# Mutating a minibinder against a CobB/CobQ-like protein

The target was a CobB/CobQ-like glutamine amidotransferase domain-containing protein from unclassified Synechococcaceae.

Target sequence: MIWLPRIANFTDFDPLLAEPTVRLRFVKPDEPLGCPDAVILPGSKSTIADLQALQQAGMVQQLEQFTGVVVGICGGLQMLGSQIADPEGLEGSPSTCAGLSLLAAETQLDRVKITQQRTTEACWPVVTEIQGYEIHQGITQFGPGVAPLLADPDLGAVAEGGRIWGSYLHGIFENHTFRRHWLNDLRARKGIPPLPVLSGHFAVEREALLDRLATTWDPHLNLGRLGI

Starting binder sequence: SEEEERRREIDERAKDALDPLYEDFVAREGGIEKVNMENLFKFLLINSLRFVELQYPEEIKEEAREIFLENIKEIMIELFEKMKRQQ

Modelled complex:
Amino acid sequence: MIWLPRIANFTDFDPLLAEPTVRLRFVKPDEPLGCPDAVILPGSKSTIADLQALQQAGMVQQLEQFTGVVVGICGGLQMLGSQIADPEGLEGSPSTCAGLSLLAAETQLDRVKITQQRTTEACWPVVTEIQGYEIHQGITQFGPGVAPLLADPDLGAVAEGGRIWGSYLHGIFENHTFRRHWLNDLRARKGIPPLPVLSGHFAVEREALLDRLATTWDPHLNLGRLGI
Amino acid sequence: SEEEERRREIDERAKDALDPLYEDFVAREGGIEKVNMENLFKFLLINSLRFVELQYPEEIKEEAREIFLENIKEIMIELFEKMKRQQ
């Protein structure tokens, strides 16, 4: 996962950290990308500024040469497109930034903030129910050559048979069926057999993950004393 | 001074990082009235510690943890006061 200077919602990827066969590495913009099976672009508080930081640090050139899977969530989805426009200067001065051009998509940042829970259906990699939530200020229009990721086509897209995809939904990886089918797509690209849902993979609940992380840090912070 | 400017920059970054974490938790729960205060505090705290570990060099981490914790406390007090007034 790319650690953006103004990274937001990095917890979206915690279900991946809990998967025994997944190694999630955090990569700063100036660090070598290496040869991962997939690259993830997370959300950002300043999507244009962070995209410019990726350009300046040489990460965009590394992504241009990368042939594996690229995923963008929220601000990361906006970066995958051809252009991000901020005509009202919501992230500072009015500007337009060229995207990564990995996905036929154009984004305009919008003053109206969308915050809502969503129940929808994935169209790829498998037809399955998706629960998540939107938190974004932007409208993305998808062009020719992309397929819908979700039953609501404005919430995401898939290109190049699943090599490039992105979503506005936070919590998409908490959906066990979606996550397993996506990881099996990565395995298939490496010639590795799929894992069945019954193979002893446990769904990681957010509360259980937080409890494990808290036991690591509780002696230093005395979490029990903060009773409000 | 340089110390005051560094603390101001960390404080600004803490507000910038905690805002989306707060929004994420509230949206996940389905609105502010459904938020469990202890679970929100735990979520903000743990993820702030993870953020500081990844964001800052070793010599700054302890100061950054302190500043993030102060910002979390402000969020929790403000929310608690708001919920009491609405009841």

All structures and outcomes here were computed predictions, and none was tested experimentally.

## 1. Ala27→His/Arg50→Val

For binding to the target, Ala27→His/Arg50→Val was predicted to be severely detrimental. In the starting binder, Ala27 on helix 1 rested against target Tyr133 and Ile135, while Arg50 on helix 2 lay against target Phe10 and formed a salt bridge with Asp14. The mutant could not be placed reliably. Histidine may have crowded its site, and valine could not replace the salt bridge, but neither mutation was tested alone. The starting binder remained the incumbent, the best design so far.

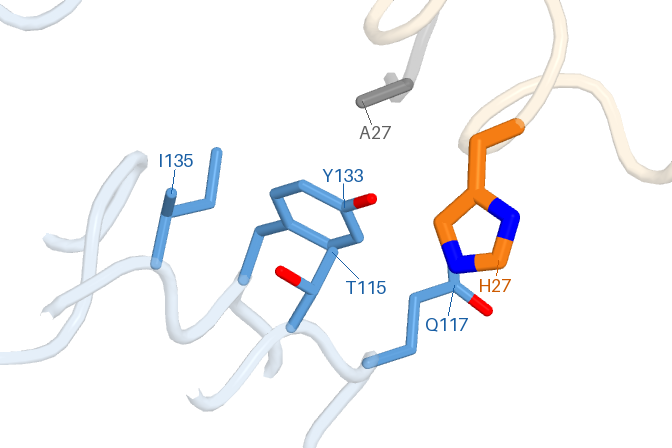
Ala27→His near target Thr115, Gln117, Tyr133 and Ile135, with the old side chain gray, the new one orange and target residues blue. Each close-up shows one of several predicted models, with close polar atoms joined by dashes; the text counts only contacts that most of the models share.

## 2. Leu49→Val

Leu49→Val rendered the binder neither more nor less potent in the prediction. Both side chains reached from helix 2 to target Trp217 and Leu221, so a shorter hydrophobic residue apparently sufficed. The incumbent stayed.

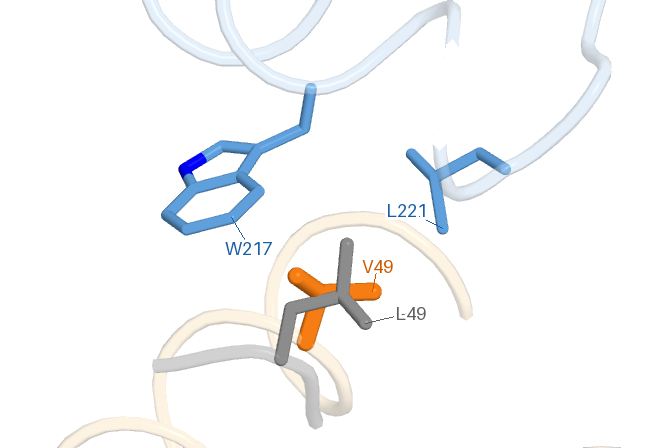
Leu49→Val beside target Trp217 and Leu221.

## 3. Glu29→Pro/Asn47→Leu

With Glu29→Pro/Asn47→Leu, the modelled binder appeared to bind far less tightly, and both mutations were dropped. Glu29 had only grazed target Gln117, and proline made no lasting contact. Leu47 kept asparagine's contact with target Thr11 and added Phe10. However, binder Asp16 and Asp19 lost their salt bridges to target Arg6 and Lys45. Proline lacks a backbone amide hydrogen and may have distorted helix 1, though leucine could also have contributed.

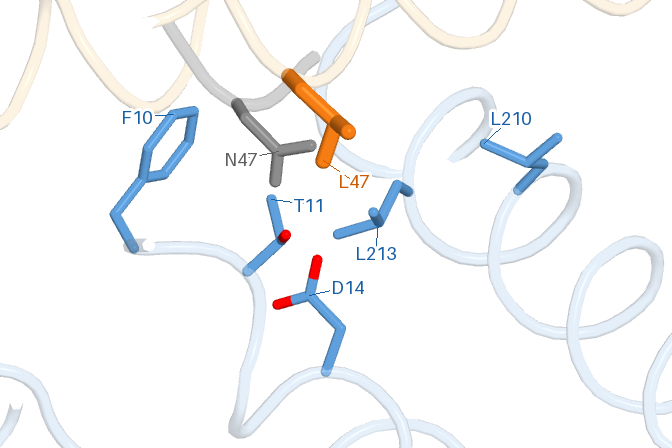
Asn47→Leu near target Phe10, Thr11 and Asp14.

## 4. Ala27→Val

According to the structural model, Ala27→Val increased binding to the target. Valine kept alanine's contacts with target Tyr133 and Ile135 and also reached Thr115, while its backbone formed a hydrogen bond with Gln117. Its extra methyl groups probably filled spare room against these strand residues. The gain came despite losses elsewhere, including the salt bridge from binder Lys42 to target Asp211. This design became the incumbent.

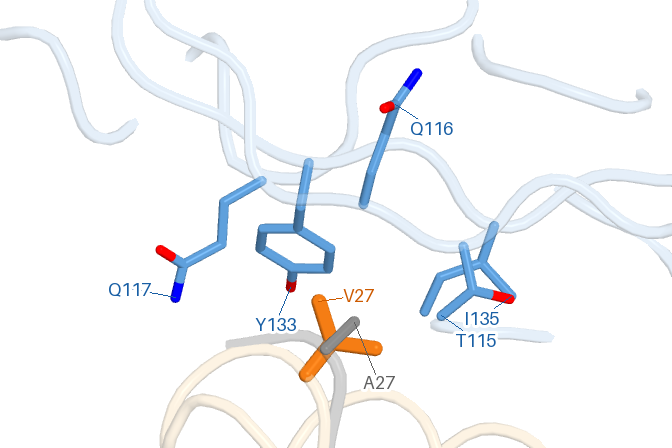
Ala27→Val against target Thr115, Gln117, Tyr133 and Ile135.

## 5. Leu49→Phe

The Leu49→Phe variant came out at parity in predicted affinity. Leucine touched target Trp217 in the incumbent, and phenylalanine reached Leu221 as well, but binder Ile46 lost contact with target Leu210. Together with design 2, this suggested that the site accepted hydrophobic residues of varied size. Leucine was retained.

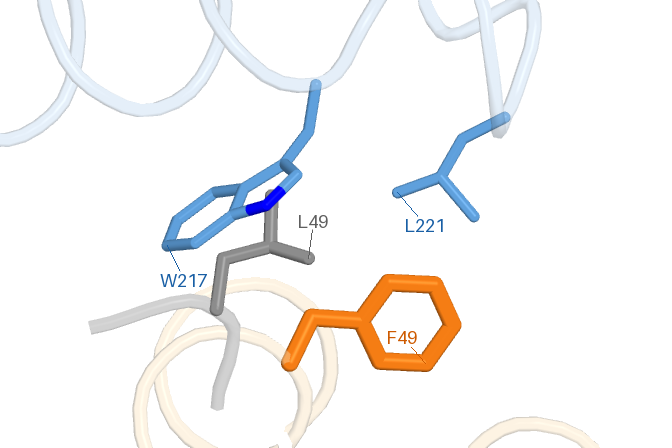
Leu49→Phe beside target Trp217 and Leu221.

## 6. Phe41→Leu

The Phe41→Leu variant was predicted to bind about as well as the incumbent. Phe41, on helix 2, had no consistent target contact, whereas leucine met Ile228 at the target's C-terminus. Chain ends are often mobile, which might explain why this contact brought no clear benefit. The mutation was not kept.

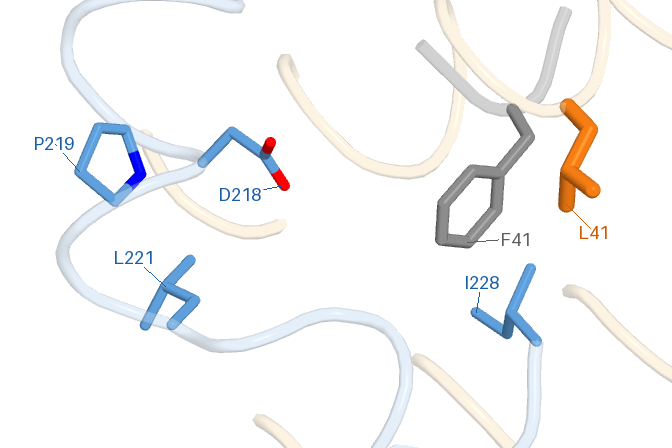
Phe41→Leu near target Leu221 and Ile228.

## 7. Leu21→Ile/Leu54→Glu

Leu21→Ile/Leu54→Glu was detrimental to predicted binding and was discarded. Isoleucine preserved the contact from helix 1 to target Phe10. Glutamate, like leucine, lay against target Trp3 and Phe26, but it put a charge on an aromatic surface. The cost of stripping water from that charge was a plausible cause, although the pair was not separated. Binder Val27 also lost its backbone hydrogen bond to target Gln117.

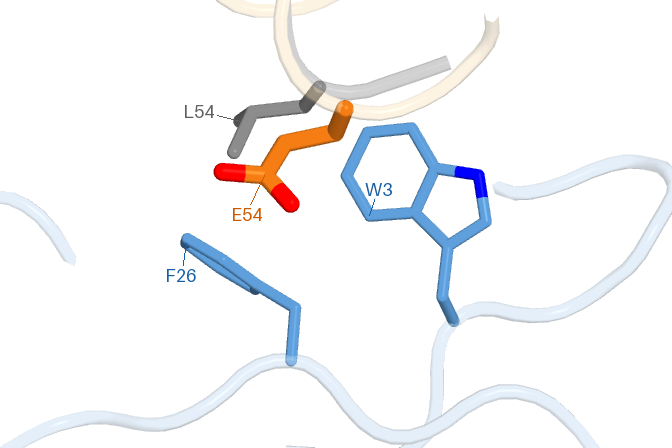
Leu54→Glu against target Trp3 and Phe26.

## 8. Glu23→Gln

Glu23→Gln left the binder's predicted potency about the same. Glutamate on helix 1 had formed a salt bridge with target Lys113 and leaned on Ile135, while neutral glutamine only brushed them. The bridge apparently contributed little, as is common when water competes for both charges. The incumbent stood.

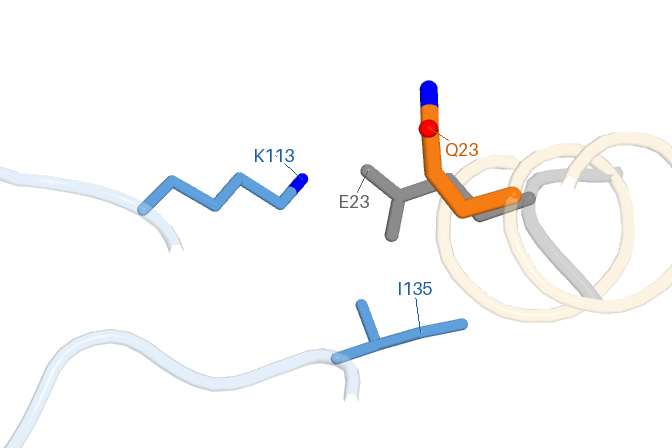
Glu23→Gln near target Lys113 and Ile135.

## 9. Asn39→Lys/Phe43→Gln

With Asn39→Lys/Phe43→Gln, the binder appeared to bind more tightly in the model. Both positions lay on helix 2. Asn39 had made no stable target contact, while lysine just reached Glu207. Phe43 had skimmed target Arg206 and Leu210, whereas glutamine settled against Leu210. Binder Lys42 also regained its salt bridge to target Asp211.

Added positive charge may have suited this acidic stretch of target helix, and the slimmer glutamine may have fitted better, but neither could be credited alone. Both joined Val27 in the new incumbent.

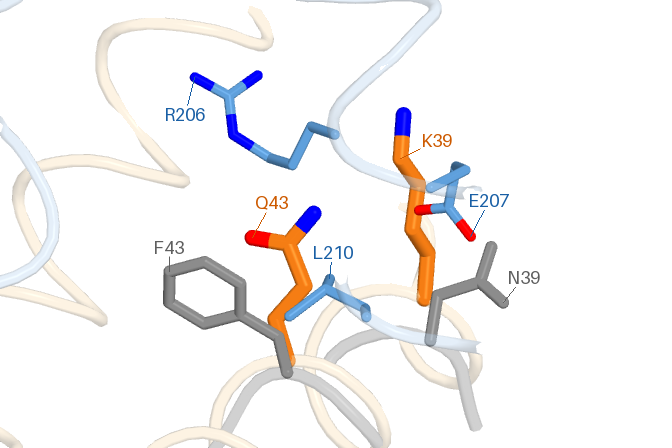
Asn39→Lys/Phe43→Gln near target Arg206, Glu207 and Leu210.

## 10. Glu38→Lys/Leu54→Ile

According to the model, Glu38→Lys/Leu54→Ile left binding essentially unaffected. Glu38 had no regular partner, and lysine merely grazed target Gly227. Isoleucine covered target Trp3 and Phe26 as leucine had. Set beside design 7, this was consistent with a preference for a nonpolar residue at position 54. Neither mutation was carried forward.

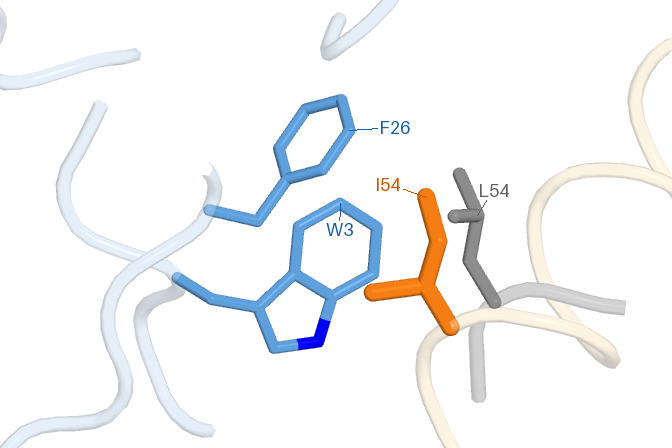
Leu54→Ile against target Trp3 and Phe26.

## 11. Lys42→Val

For Lys42→Val, the predicted result was parity in affinity. Lysine had formed salt bridges with target Glu207 and Asp211, whereas valine nestled against Leu213, Ala214 and Trp217. Binder Lys39 took over the bridge to Asp211, and Ile46 lost contact with target Leu210 and Ala214. These gains and losses may have roughly cancelled. The incumbent kept its place.

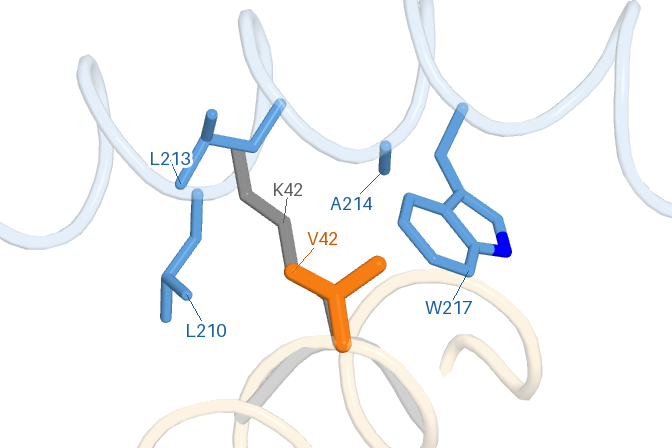
Lys42→Val near target Leu213, Ala214 and Trp217, with the old binder laid onto the new pose.

## 12. Arg13→Phe

The Arg13→Phe variant was predicted to bind much worse and was set aside. Arg13, on helix 1, had sat near the like-charged target Arg6, and phenylalanine made only glancing contact with Pro5. Binder Asp16 stopped resting against target Lys45, and Asp24 came close to the like-charged target Asp12. These modest shifts did not explain so large a loss.

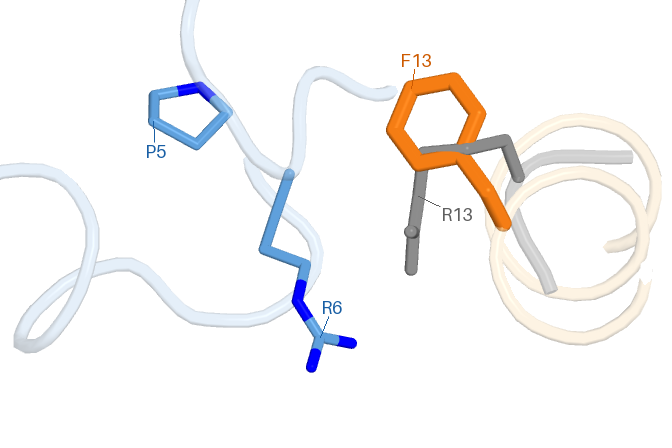
Arg13→Phe near target Pro5 and Arg6.

## 13. Asp24→Glu/Phe51→Val

For modelled binding, Asp24→Glu/Phe51→Val was detrimental, and the incumbent stayed. Glutamate kept aspartate's hydrogen bond to target Tyr133 and added one to Asn9, but approached the negatively charged Asp12. On helix 2, Phe51 had spanned target Trp3, Ile7 and Phe10, and valine no longer reached Ile7. Either charge repulsion or thinner hydrophobic packing could have been responsible.

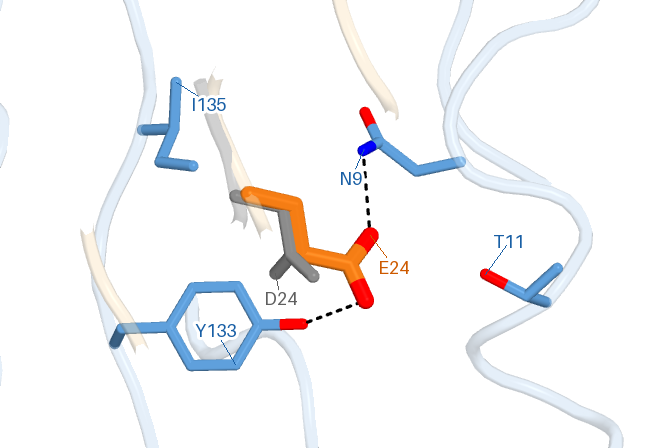
Asp24→Glu near target Asn9, Thr11 and Tyr133.

## 14. Lys42→Ala/Asn47→Met

Lys42→Ala/Asn47→Met rendered the binder less potent in the prediction and was not adopted. Alanine gave up the salt bridges to target Glu207 and Asp211 and scarcely touched Leu210 and Leu213, without the packing that valine had supplied. Methionine kept asparagine's contact with target Thr11 and added Phe10, as leucine had in design 3. Both hydrophobic replacements for Asn47 came with a second mutation, so their role remained uncertain.

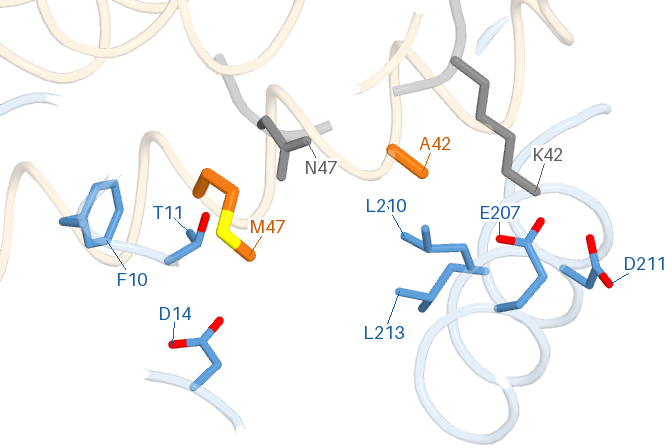
Lys42→Ala/Asn47→Met near target Phe10, Thr11, Glu207 and Asp211.

## 15. Asp24→Glu

With Asp24→Glu alone, the binder appeared to bind just as tightly in the model. Glutamate lost aspartate's hydrogen bond and packing with target Tyr133 and sat near the acidic Asp12 and Glu174, while binder Val27 gained contact with target Gln117. Since this was tolerated, Phe51→Val was the likelier cause of the loss in design 13. The incumbent was unchanged.

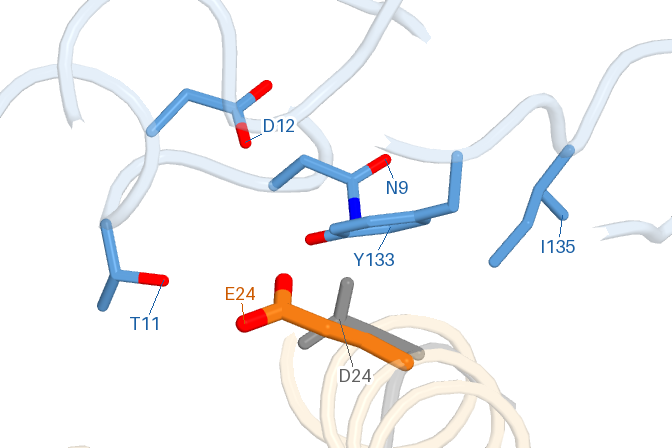
Asp24→Glu near target Asp12 and Tyr133.

## What the predictions favored

The best binder was design 9, carrying Ala27→Val/Asn39→Lys/Phe43→Gln. It had a confidently modelled interface and was predicted to bind far better than the starting binder.

Final binder sequence: SEEEERRREIDERAKDALDPLYEDFVVREGGIEKVNMEKLFKQLLINSLRFVELQYPEEIKEEAREIFLENIKEIMIELFEKMKRQQ

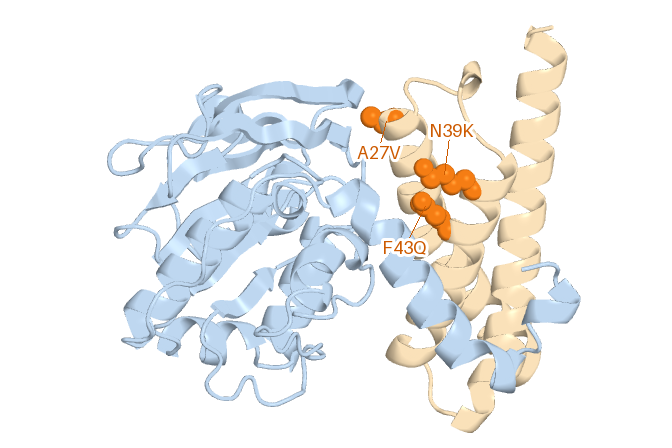
The final complex, with the target pale blue, the binder pale orange and side chains that differ from the start as orange spheres.

On helix 1, the predictions favored a compact hydrophobic residue, valine, at position 27 against target Tyr133 and Ile135. Beside it, Arg28 held a salt bridge to target Glu174, though it was never varied. Arginine was strongly preferred to phenylalanine at position 13, while positions 23 and 24 tolerated conservative changes.

On helix 2, they favored Lys39 and Gln43 together, facing target Glu207 and Leu210. Position 42 accepted either lysine's salt bridges or valine's packing, and position 49 accepted valine, leucine or phenylalanine against target Trp217. The target's nonpolar patch of Trp3, Ile7, Phe10 and Phe26 seemed best served by a large hydrophobic residue at 51 and leucine or isoleucine at 54, with binder Arg50 pairing with target Asp14 nearby.

Besides Phe13, the predictions argued against Val51 and, less certainly because they were tested only in pairs, against His27, Pro29, Ala42, Leu47, Met47, Val50 and Glu54.